Scientist: The target is phosphoribosylglycinamide formyltransferase from the Terrabacteria group, possibly a single domain of it: MFIMNIRNEINSIVSKKGQTFKKVCEIISEKTNNPTFNSNNLSSKISRKTITIRDVELILKELGYRIEFVEDK

The starting antibody Fv has heavy (HC) and light (LC) chains, each numbered sequentially: VH: QVQLQQSGAEVKKPGESLKISCEASGYRFKFYYIGWVRQMPGKGLEWMGIIDLYDSETRYSPPFQGQVTITADRSITTAYLEWSSLKASDTAMYYCARTPLLDPDKGLDPWGQGTLVTVSS VL: DIQMTQSPDSLAVSLGERATINCESSQTLDPSYPPGPYLAWYQQKPGQPPKLLISWTSNRASGVPDRFSGSGSGTSFTLTISSLQAEDVAVYYCQQYQVYPSTFGQGTRLEIK

Backbone model:
Amino acid sequence: MFIMNIRNEINSIVSKKGQTFKKVCEIISEKTNNPTFNSNNLSSKISRKTITIRDVELILKELGYRIEFVEDK
Amino acid sequence: QVQLQQSGAEVKKPGESLKISCEASGYRFKFYYIGWVRQMPGKGLEWMGIIDLYDSETRYSPPFQGQVTITADRSITTAYLEWSSLKASDTAMYYCARTPLLDPDKGLDPWGQGTLVTVSS
Amino acid sequence: DIQMTQSPDSLAVSLGERATINCESSQTLDPSYPPGPYLAWYQQKPGQPPKLLISWTSNRASGVPDRFSGSGSGTSFTLTISSLQAEDVAVYYCQQYQVYPSTFGQGTRLEIK
Repeated sequence: MFIMNIRNEINSIVSKKGQTFKKVCEIISEKTNNPTFNSNNLSSKISRKTITIRDVELILKELGYRIEFVEDK
Repeated sequence: QVQLQQSGAEVKKPGESLKISCEASGYRFKFYYIGWVRQMPGKGLEWMGIIDLYDSETRYSPPFQGQVTITADRSITTAYLEWSSLKASDTAMYYCARTPLLDPDKGLDPWGQGTLVTVSS
Repeated sequence: DIQMTQSPDSLAVSLGERATINCESSQTLDPSYPPGPYLAWYQQKPGQPPKLLISWTSNRASGVPDRFSGSGSGTSFTLTISSLQAEDVAVYYCQQYQVYPSTFGQGTRLEIK
């Protein structure tokens, strides 16, 4: 069942910035001193459905977004 | 503090080359773009082009493509704008300005103080 | 290329009154994600470089007074100064930076009536 496509959501934001997923991961990896934060690893996590909310939060933070929980009406 | 310091005013003749500089300080240079903006006397702002300081990729507005060259030297945190052969129509104020590579707050901030280039016989 | 057209070309407003500057893009600037398109506003005073006021349609830059606000979507964007101050006399430019090449509006000169 598909509710949210994490790959499509991230790629849409990244593409809007005129960037590639690979380059974004490289910049974040170097900026945060986290060498495990590379595009192959994160793409694999997305495909295997093992990407964590913390992984997504780190990507979005560097893209200027935050995750919020809102009440369901 | 975050600053962009531009090289001083230039008076040149048509056909001469010129390279003006924009020296950055107070931030991690390679995680930003540097853009160049022209303002002809009494006119508005014109976006000339931008350099990605992480990979040195450049993009130009079509009127400036092939007319100027944008480069950078990360070792001295400096971006450059270069003409191989100036024209009188290149007389203008030239600003550099910074914007982040990733942050959606991609406005140009800060701006350099400007470099006045005067090209006349 | 996306052309940005500002209106009016010049504007005179009494101190303490509301000033409104419009910017229209030749193509829709809607992004896939909020808060809006990559659209910025700059203030330029005589003899000075431009200063960022607003980015991302409505995000006020650090140190910019609350009286400045930005809004808009699609092709129509607005800079509003809720209570004009003497120091707000300047030329104002909009800029789209969503699509390369980035482009500026022609500018709007704001004066005290």

Colleague: All the structures and outcomes here are computed predictions, and none has been tested experimentally.

Scientist: What happens with serine in place of HC Asp52?

Colleague: It is far inferior by the score, so the starting design remains the incumbent. The aspartate forms a salt bridge with target Lys23, and the variant has no reliable predicted placement. Serine is short and neutral, which suggests that the negative charge matters here.

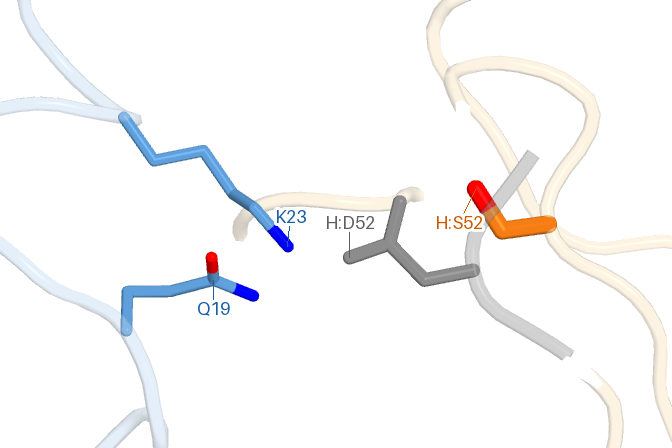
Serine in place of HC Asp52 near target Gln19 and Lys23, with the old side chain gray, the new one orange and target residues blue. Each close-up shows one of several predicted models, with close polar atoms joined by dashes; only those that persist from model to model count as bonds in the text.

Scientist: And asparagine in place of LC Gln98, with threonine in place of LC Pro101?

Colleague: That pair is superior by the score and becomes the incumbent. Neither position touches the target steadily, before or after. Elsewhere, HC Asp103 gains contact with target Leu63, and LC Val99 with target Gly18, while HC Leu102 loses target Val24 and LC Tyr38 loses its hydrogen bond to target Lys17. The benefit may be indirect, and neither mutation can be credited alone.

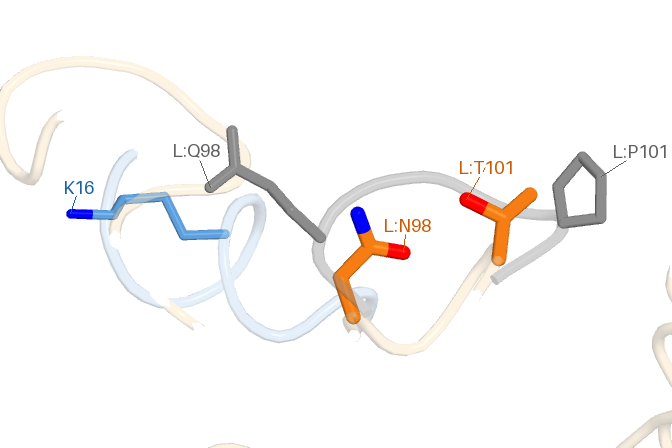
Asparagine in place of LC Gln98 and threonine in place of LC Pro101, with target Lys16.

Scientist: What about tyrosine in place of HC Phe31 and valine in place of HC Tyr54?

Colleague: By the score, it is far inferior to the incumbent. HC Phe31 lies against target Ile27, Glu30 and Lys31, while HC Tyr54 covers target Lys23 and Ile27 and hydrogen-bonds to Glu30. The new contacts are uncertain. Valine may leave this helix poorly covered, or the added hydroxyl may fit badly.

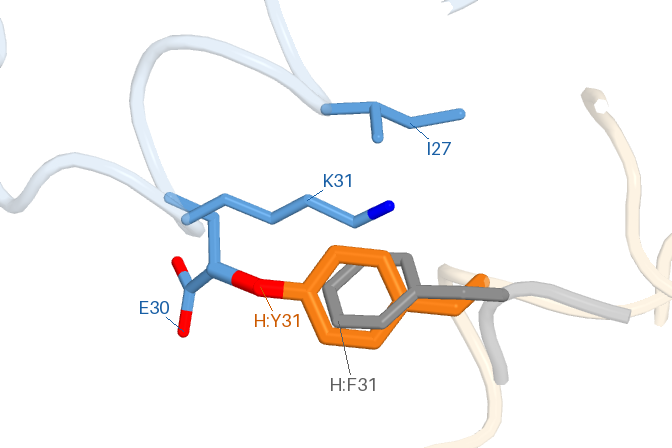
Tyrosine in place of HC Phe31, beside target Ile27, Glu30 and Lys31.

Scientist: This round puts lysine in place of HC Arg28 and aspartate in place of HC Tyr54. How does it fare?

Colleague: It is also far inferior by the score. The arginine's hydrogen bond to the backbone of target Lys31 is at stake, along with the tyrosine's contacts, and no dependable complex emerges. Aspartate plausibly hurts by removing the ring and bringing negative charge near target Glu30.

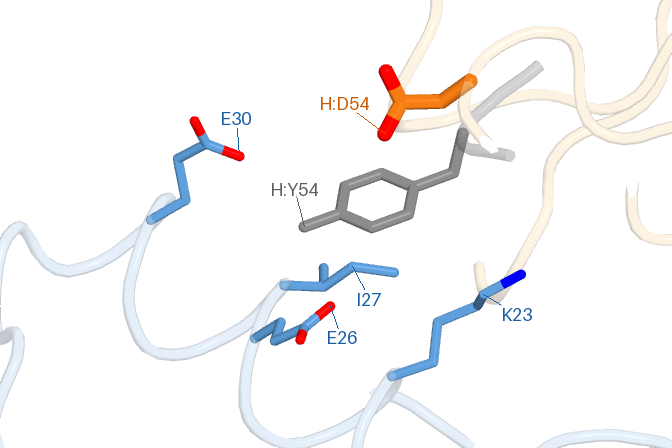
Aspartate in place of HC Tyr54, with target Lys23, Glu26, Ile27 and Glu30.

Scientist: How about leucine in place of HC Phe31 and arginine in place of HC Leu102?

Colleague: The incumbent stays, as this is far inferior by the score. Both original residues touch target Ile27, and HC Leu102 also meets target Glu62 and Leu63. The variant's position is unresolved, but losing a ring and adding a charge could each disturb that largely nonpolar patch.

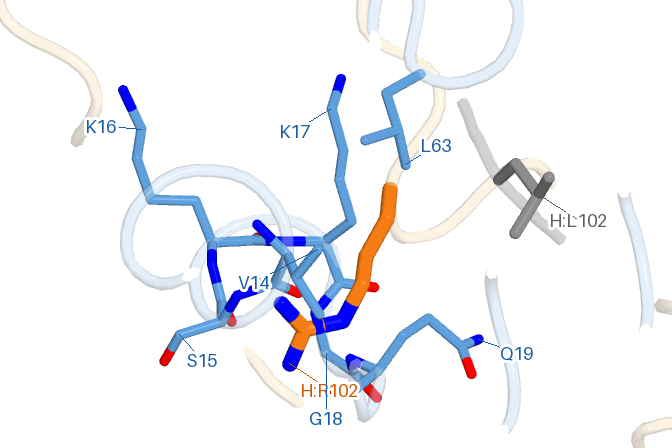
Arginine in place of HC Leu102, with target residues including Lys17, Gln19 and Leu63.

Scientist: And tyrosine in place of HC Leu101, with methionine in place of LC Tyr38?

Colleague: That design is far inferior by the score. HC Leu101 only grazes target Lys17, Gln19 and Ile27, and LC Tyr38 brushes target Lys16. With no trustworthy structure for the variant, such faint contacts leave the large drop unexplained.

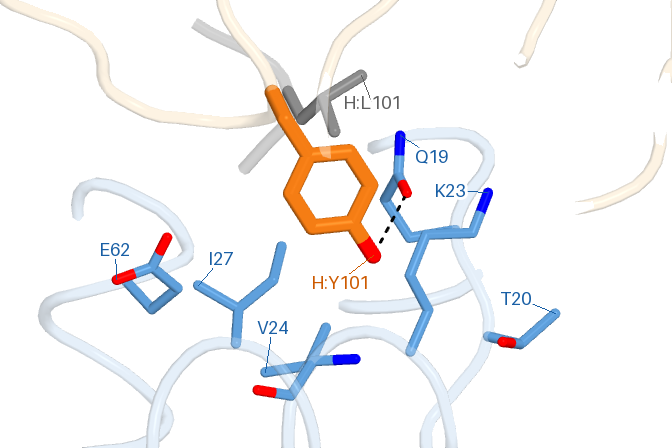
Tyrosine in place of HC Leu101, with target residues including Gln19, Lys23 and Ile27.

Scientist: What comes of phenylalanine in place of HC Leu102 and arginine in place of LC Tyr100?

Colleague: The result is far inferior by the score. The leucine nestles against target Ile27, Glu62 and Leu63, and the tyrosine rests on target Gly18. Their replacements cannot be located with confidence. Phenylalanine may be too bulky, or arginine may be unwelcome near target Lys16 and Lys17.

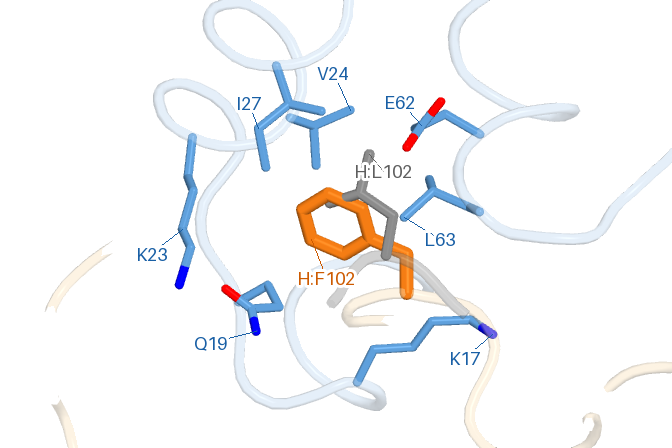
Phenylalanine in place of HC Leu102, with target residues including Val24, Ile27, Glu62 and Leu63.

Scientist: What does glutamine in place of HC Asp103 do?

Colleague: It is superior by the score and is carried forward. The aspartate makes a salt bridge with target Lys17 and touches Leu63. Glutamine gives up the bridge, keeps target Leu63, adds Gly64 and hydrogen-bonds to the backbone of Glu62. Its longer side chain ends in an amide that can donate a hydrogen bond, which probably suits this helix end.

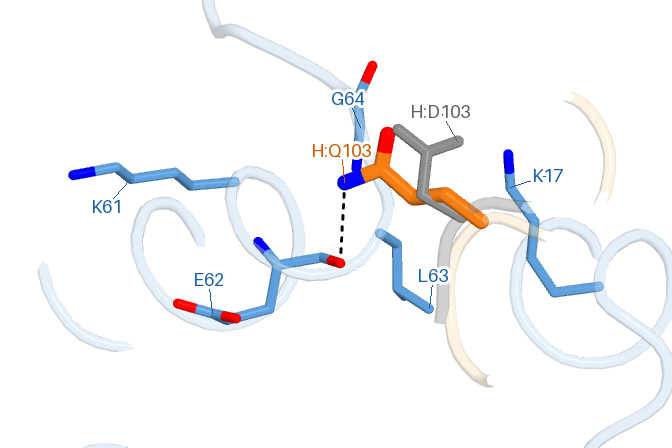
Glutamine in place of HC Asp103, with target Lys17 and Lys61 through Gly64.

Scientist: And glycine in place of HC Pro104, with tryptophan in place of LC Tyr38?

Colleague: This pair is inferior by the score and is dropped. Proline sits against target Lys17, which glycine hardly reaches. Tyrosine hydrogen-bonds to the backbone of target Lys16, whereas tryptophan only skims Lys16 and Lys17. HC Leu101 also loses its backbone hydrogen bond to target Gln19. New contacts, including a salt bridge from LC Asp30 to target Lys16, apparently fail to compensate.

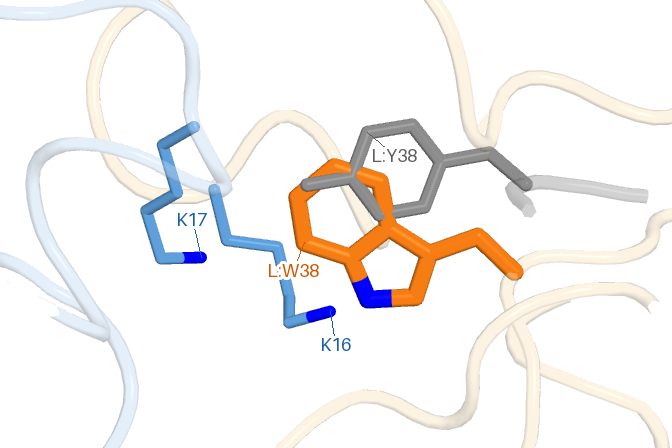
Tryptophan in place of LC Tyr38, beside target Lys16 and Lys17.

Scientist: How does the round go with isoleucine in place of HC Thr99 and leucine in place of LC Tyr33?

Colleague: It gives a new incumbent, superior by the score. Neither position holds a steady target contact in either design, though LC Pro34 now settles against target Ser15. The loops may be better arranged, but the contacts do not say which mutation helps.

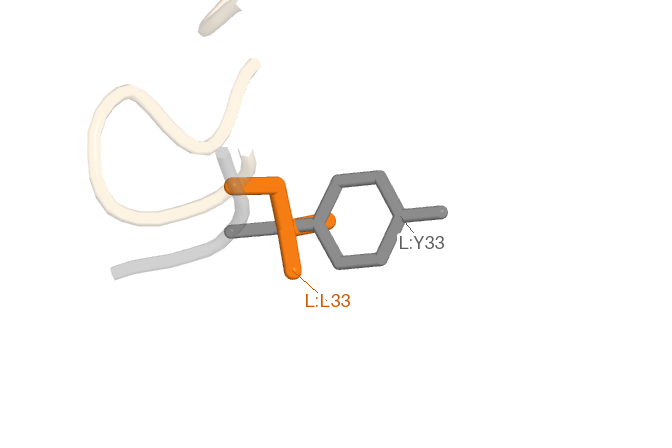
Leucine in place of LC Tyr33, with no target residue close enough to draw.

Scientist: What about lysine in place of HC Arg28 on its own?

Colleague: It is about level by the score, so arginine stays. In this incumbent the arginine just brushes target Glu30 and Lys31, and lysine makes no lasting contact. That points to aspartate in place of HC Tyr54 as the likelier problem in the earlier pair, although the background has changed.

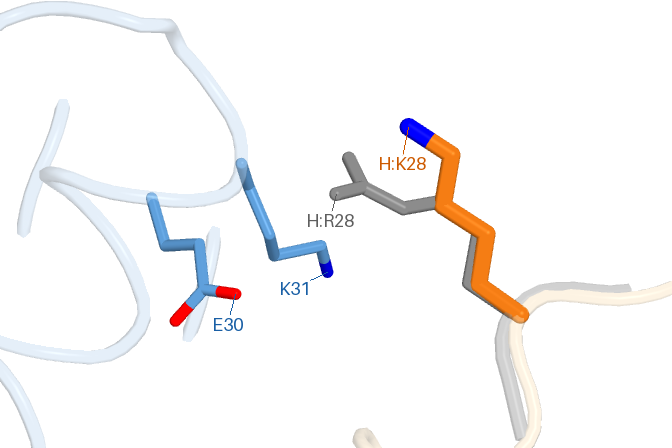
Lysine in place of HC Arg28, with target Glu30 and Lys31.

Scientist: And glutamate in place of HC Asp52, with asparagine in place of HC Pro104?

Colleague: Together they are far inferior by the score. Glutamate keeps the salt bridge to target Lys23, and asparagine keeps contact with target Lys17 while adding a hydrogen bond to its backbone. Despite other gains, HC Tyr54 comes off target Lys23, and two hydrogen bonds disappear: HC Leu101 to target Gln19, and LC Tyr38 to target Lys16. Those losses may outweigh the additions.

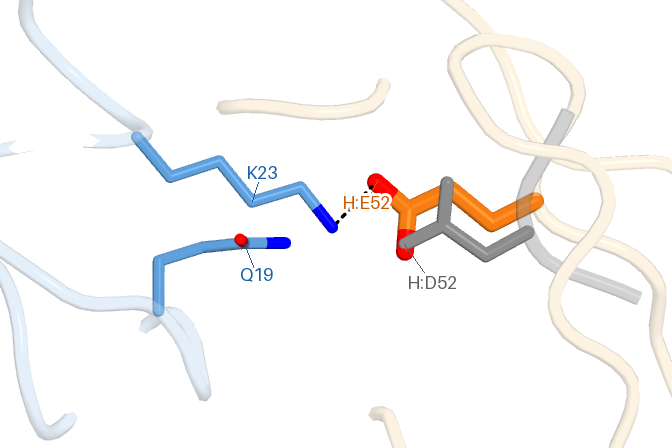
Glutamate in place of HC Asp52, near target Gln19 and Lys23.

Scientist: What follows from alanine in place of HC Gln103 and glycine in place of LC Ser32?

Colleague: By the score, that is far inferior. Alanine loses glutamine's contacts with target Glu62, Leu63 and Gly64 and merely grazes Lys17. Serine and glycine both scarcely reach target Lys16. Neighbouring LC residues gain contacts with that lysine, while LC Pro34 leaves target Ser15. Losing the glutamine seems the likelier cause, but it is not isolated.

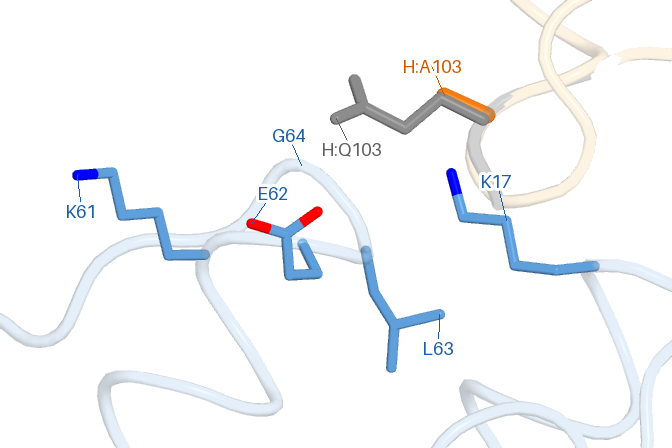
Alanine in place of HC Gln103, with target Lys17 and Lys61 through Gly64.

Scientist: How does glutamate in place of HC Asp52 fare alone?

Colleague: It is inferior by the score. The bridge to target Lys23 survives and HC Leu101 gains target Ile27, but again HC Tyr54 loses target Lys23 and HC Leu101 loses its hydrogen bond to target Gln19. Length therefore appears to matter as well as charge. The larger drop with asparagine in place of HC Pro104 suggests that it adds harm in that pairing.

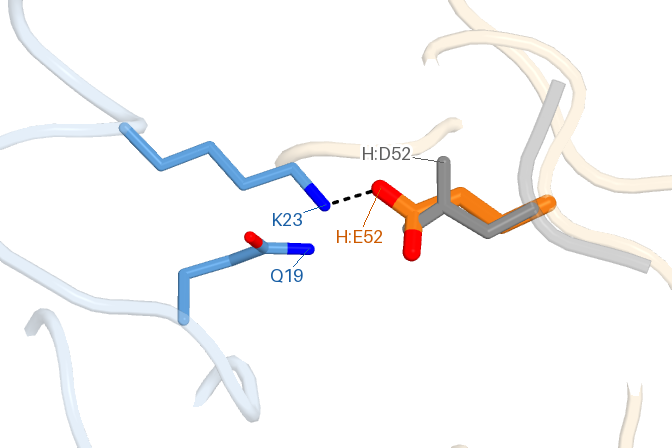
Glutamate in place of HC Asp52, shown with target Gln19 and Lys23.

Scientist: And asparagine in place of HC Tyr54, with tyrosine in place of HC Asp55?

Colleague: That combination is far inferior by the score. Asparagine holds none of the original tyrosine's contacts. The new tyrosine leans on target Lys23 and hydrogen-bonds to Glu26, but the aspartate's salt bridge to Lys23 is gone, and LC Pro34 loses target Ser15. A ring next door seems a poor substitute for the original ring and charge.

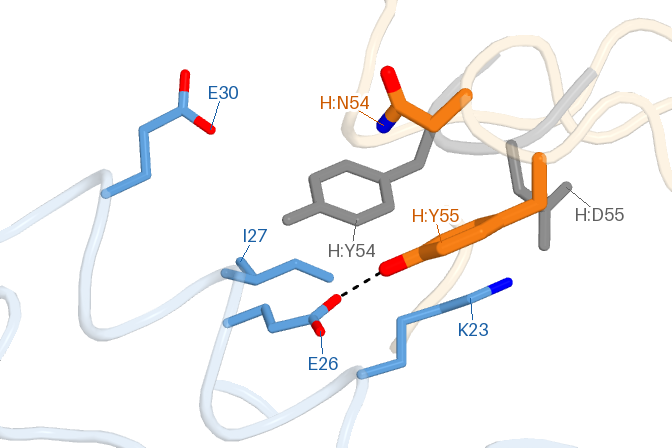
Asparagine in place of HC Tyr54 and tyrosine in place of HC Asp55, with target Lys23, Glu26, Ile27 and Glu30.

Scientist: What about tryptophan in place of HC Tyr54?

Colleague: The two are roughly equal by the score, and the incumbent keeps its tyrosine. Tryptophan gives up the hydrogen bond to target Glu30 but spreads across Lys23, Glu26, Ile27 and Glu30. Aromatic coverage may be what counts, which fits the poor results with valine, aspartate and asparagine, though each of those comes with a second mutation.

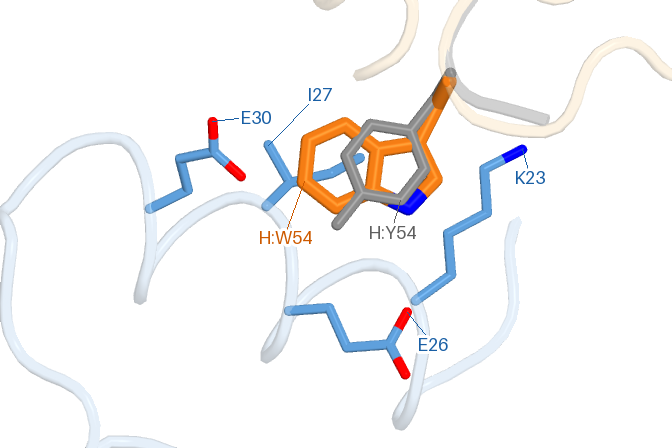
Tryptophan in place of HC Tyr54, beside target Lys23, Glu26, Ile27 and Glu30.

Scientist: And lysine in place of HC Leu101, with methionine in place of LC Pro34?

Colleague: This variant is far inferior by the score. The leucine's backbone hydrogen-bonds to target Gln19 and the proline touches target Ser15, but no reliable arrangement is predicted for their replacements. Positive charge near the target's lysines, or a looser LC loop, could be responsible.

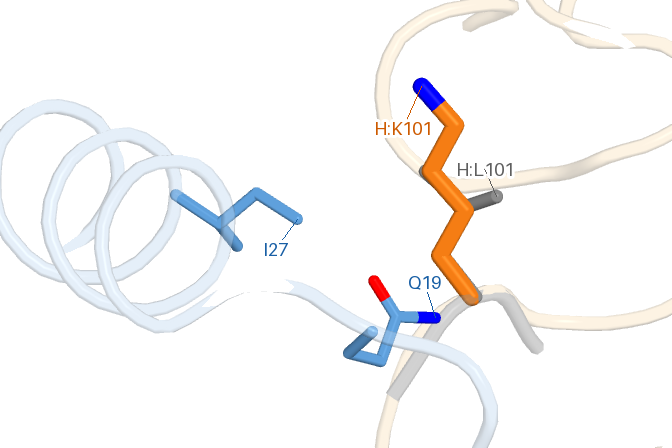
Lysine in place of HC Leu101, with target Gln19 and Ile27.

Scientist: Which design is best overall?

Colleague: The incumbent, which is far superior to the start by the score and has a confidently predicted interface. It carries HC Ile99 and Gln103, plus LC Leu33, Asn98 and Thr101: VH: QVQLQQSGAEVKKPGESLKISCEASGYRFKFYYIGWVRQMPGKGLEWMGIIDLYDSETRYSPPFQGQVTITADRSITTAYLEWSSLKASDTAMYYCARIPLLQPDKGLDPWGQGTLVTVSS VL: DIQMTQSPDSLAVSLGERATINCESSQTLDPSLPPGPYLAWYQQKPGQPPKLLISWTSNRASGVPDRFSGSGSGTSFTLTISSLQAEDVAVYYCQQYNVYTSTFGQGTRLEIK

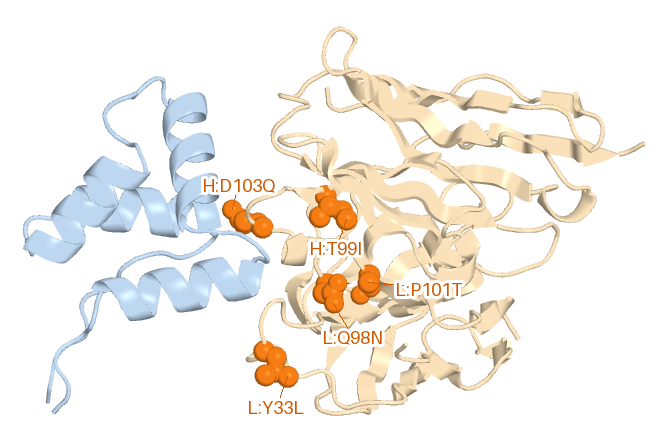
The whole final complex, with the target pale blue, the binder pale orange and side chains that differ from the start as orange spheres.

Scientist: So what does this target want from a binder?

Colleague: The predictions favor short acidic side chains, HC Asp52 and Asp55, at target Lys23. Around target Ile27 they favor aromatic rings, HC Phe31 and Tyr54, with tryptophan tolerated at the latter, and the nonpolar HC Leu102, which also reaches target Leu63. HC Gln103 supplies an amide for the backbone of target Glu62.

Around that core, HC Lys30 pairs with target Glu30, HC Tyr33 and the HC Leu101 backbone hydrogen-bond to target Gln19, and HC Pro104 and Asp105 engage target Lys17. LC Pro34 and Tyr38 meet target Ser15 and Lys16, respectively.

The predictions argue against lengthening or neutralizing HC Asp52. Less directly, since the evidence comes from paired mutations, they disfavor small residues replacing HC Tyr54 or Gln103, and bulky or positive ones replacing HC Leu101 or Leu102. They also suggest that loop positions with no steady target contact are worth varying.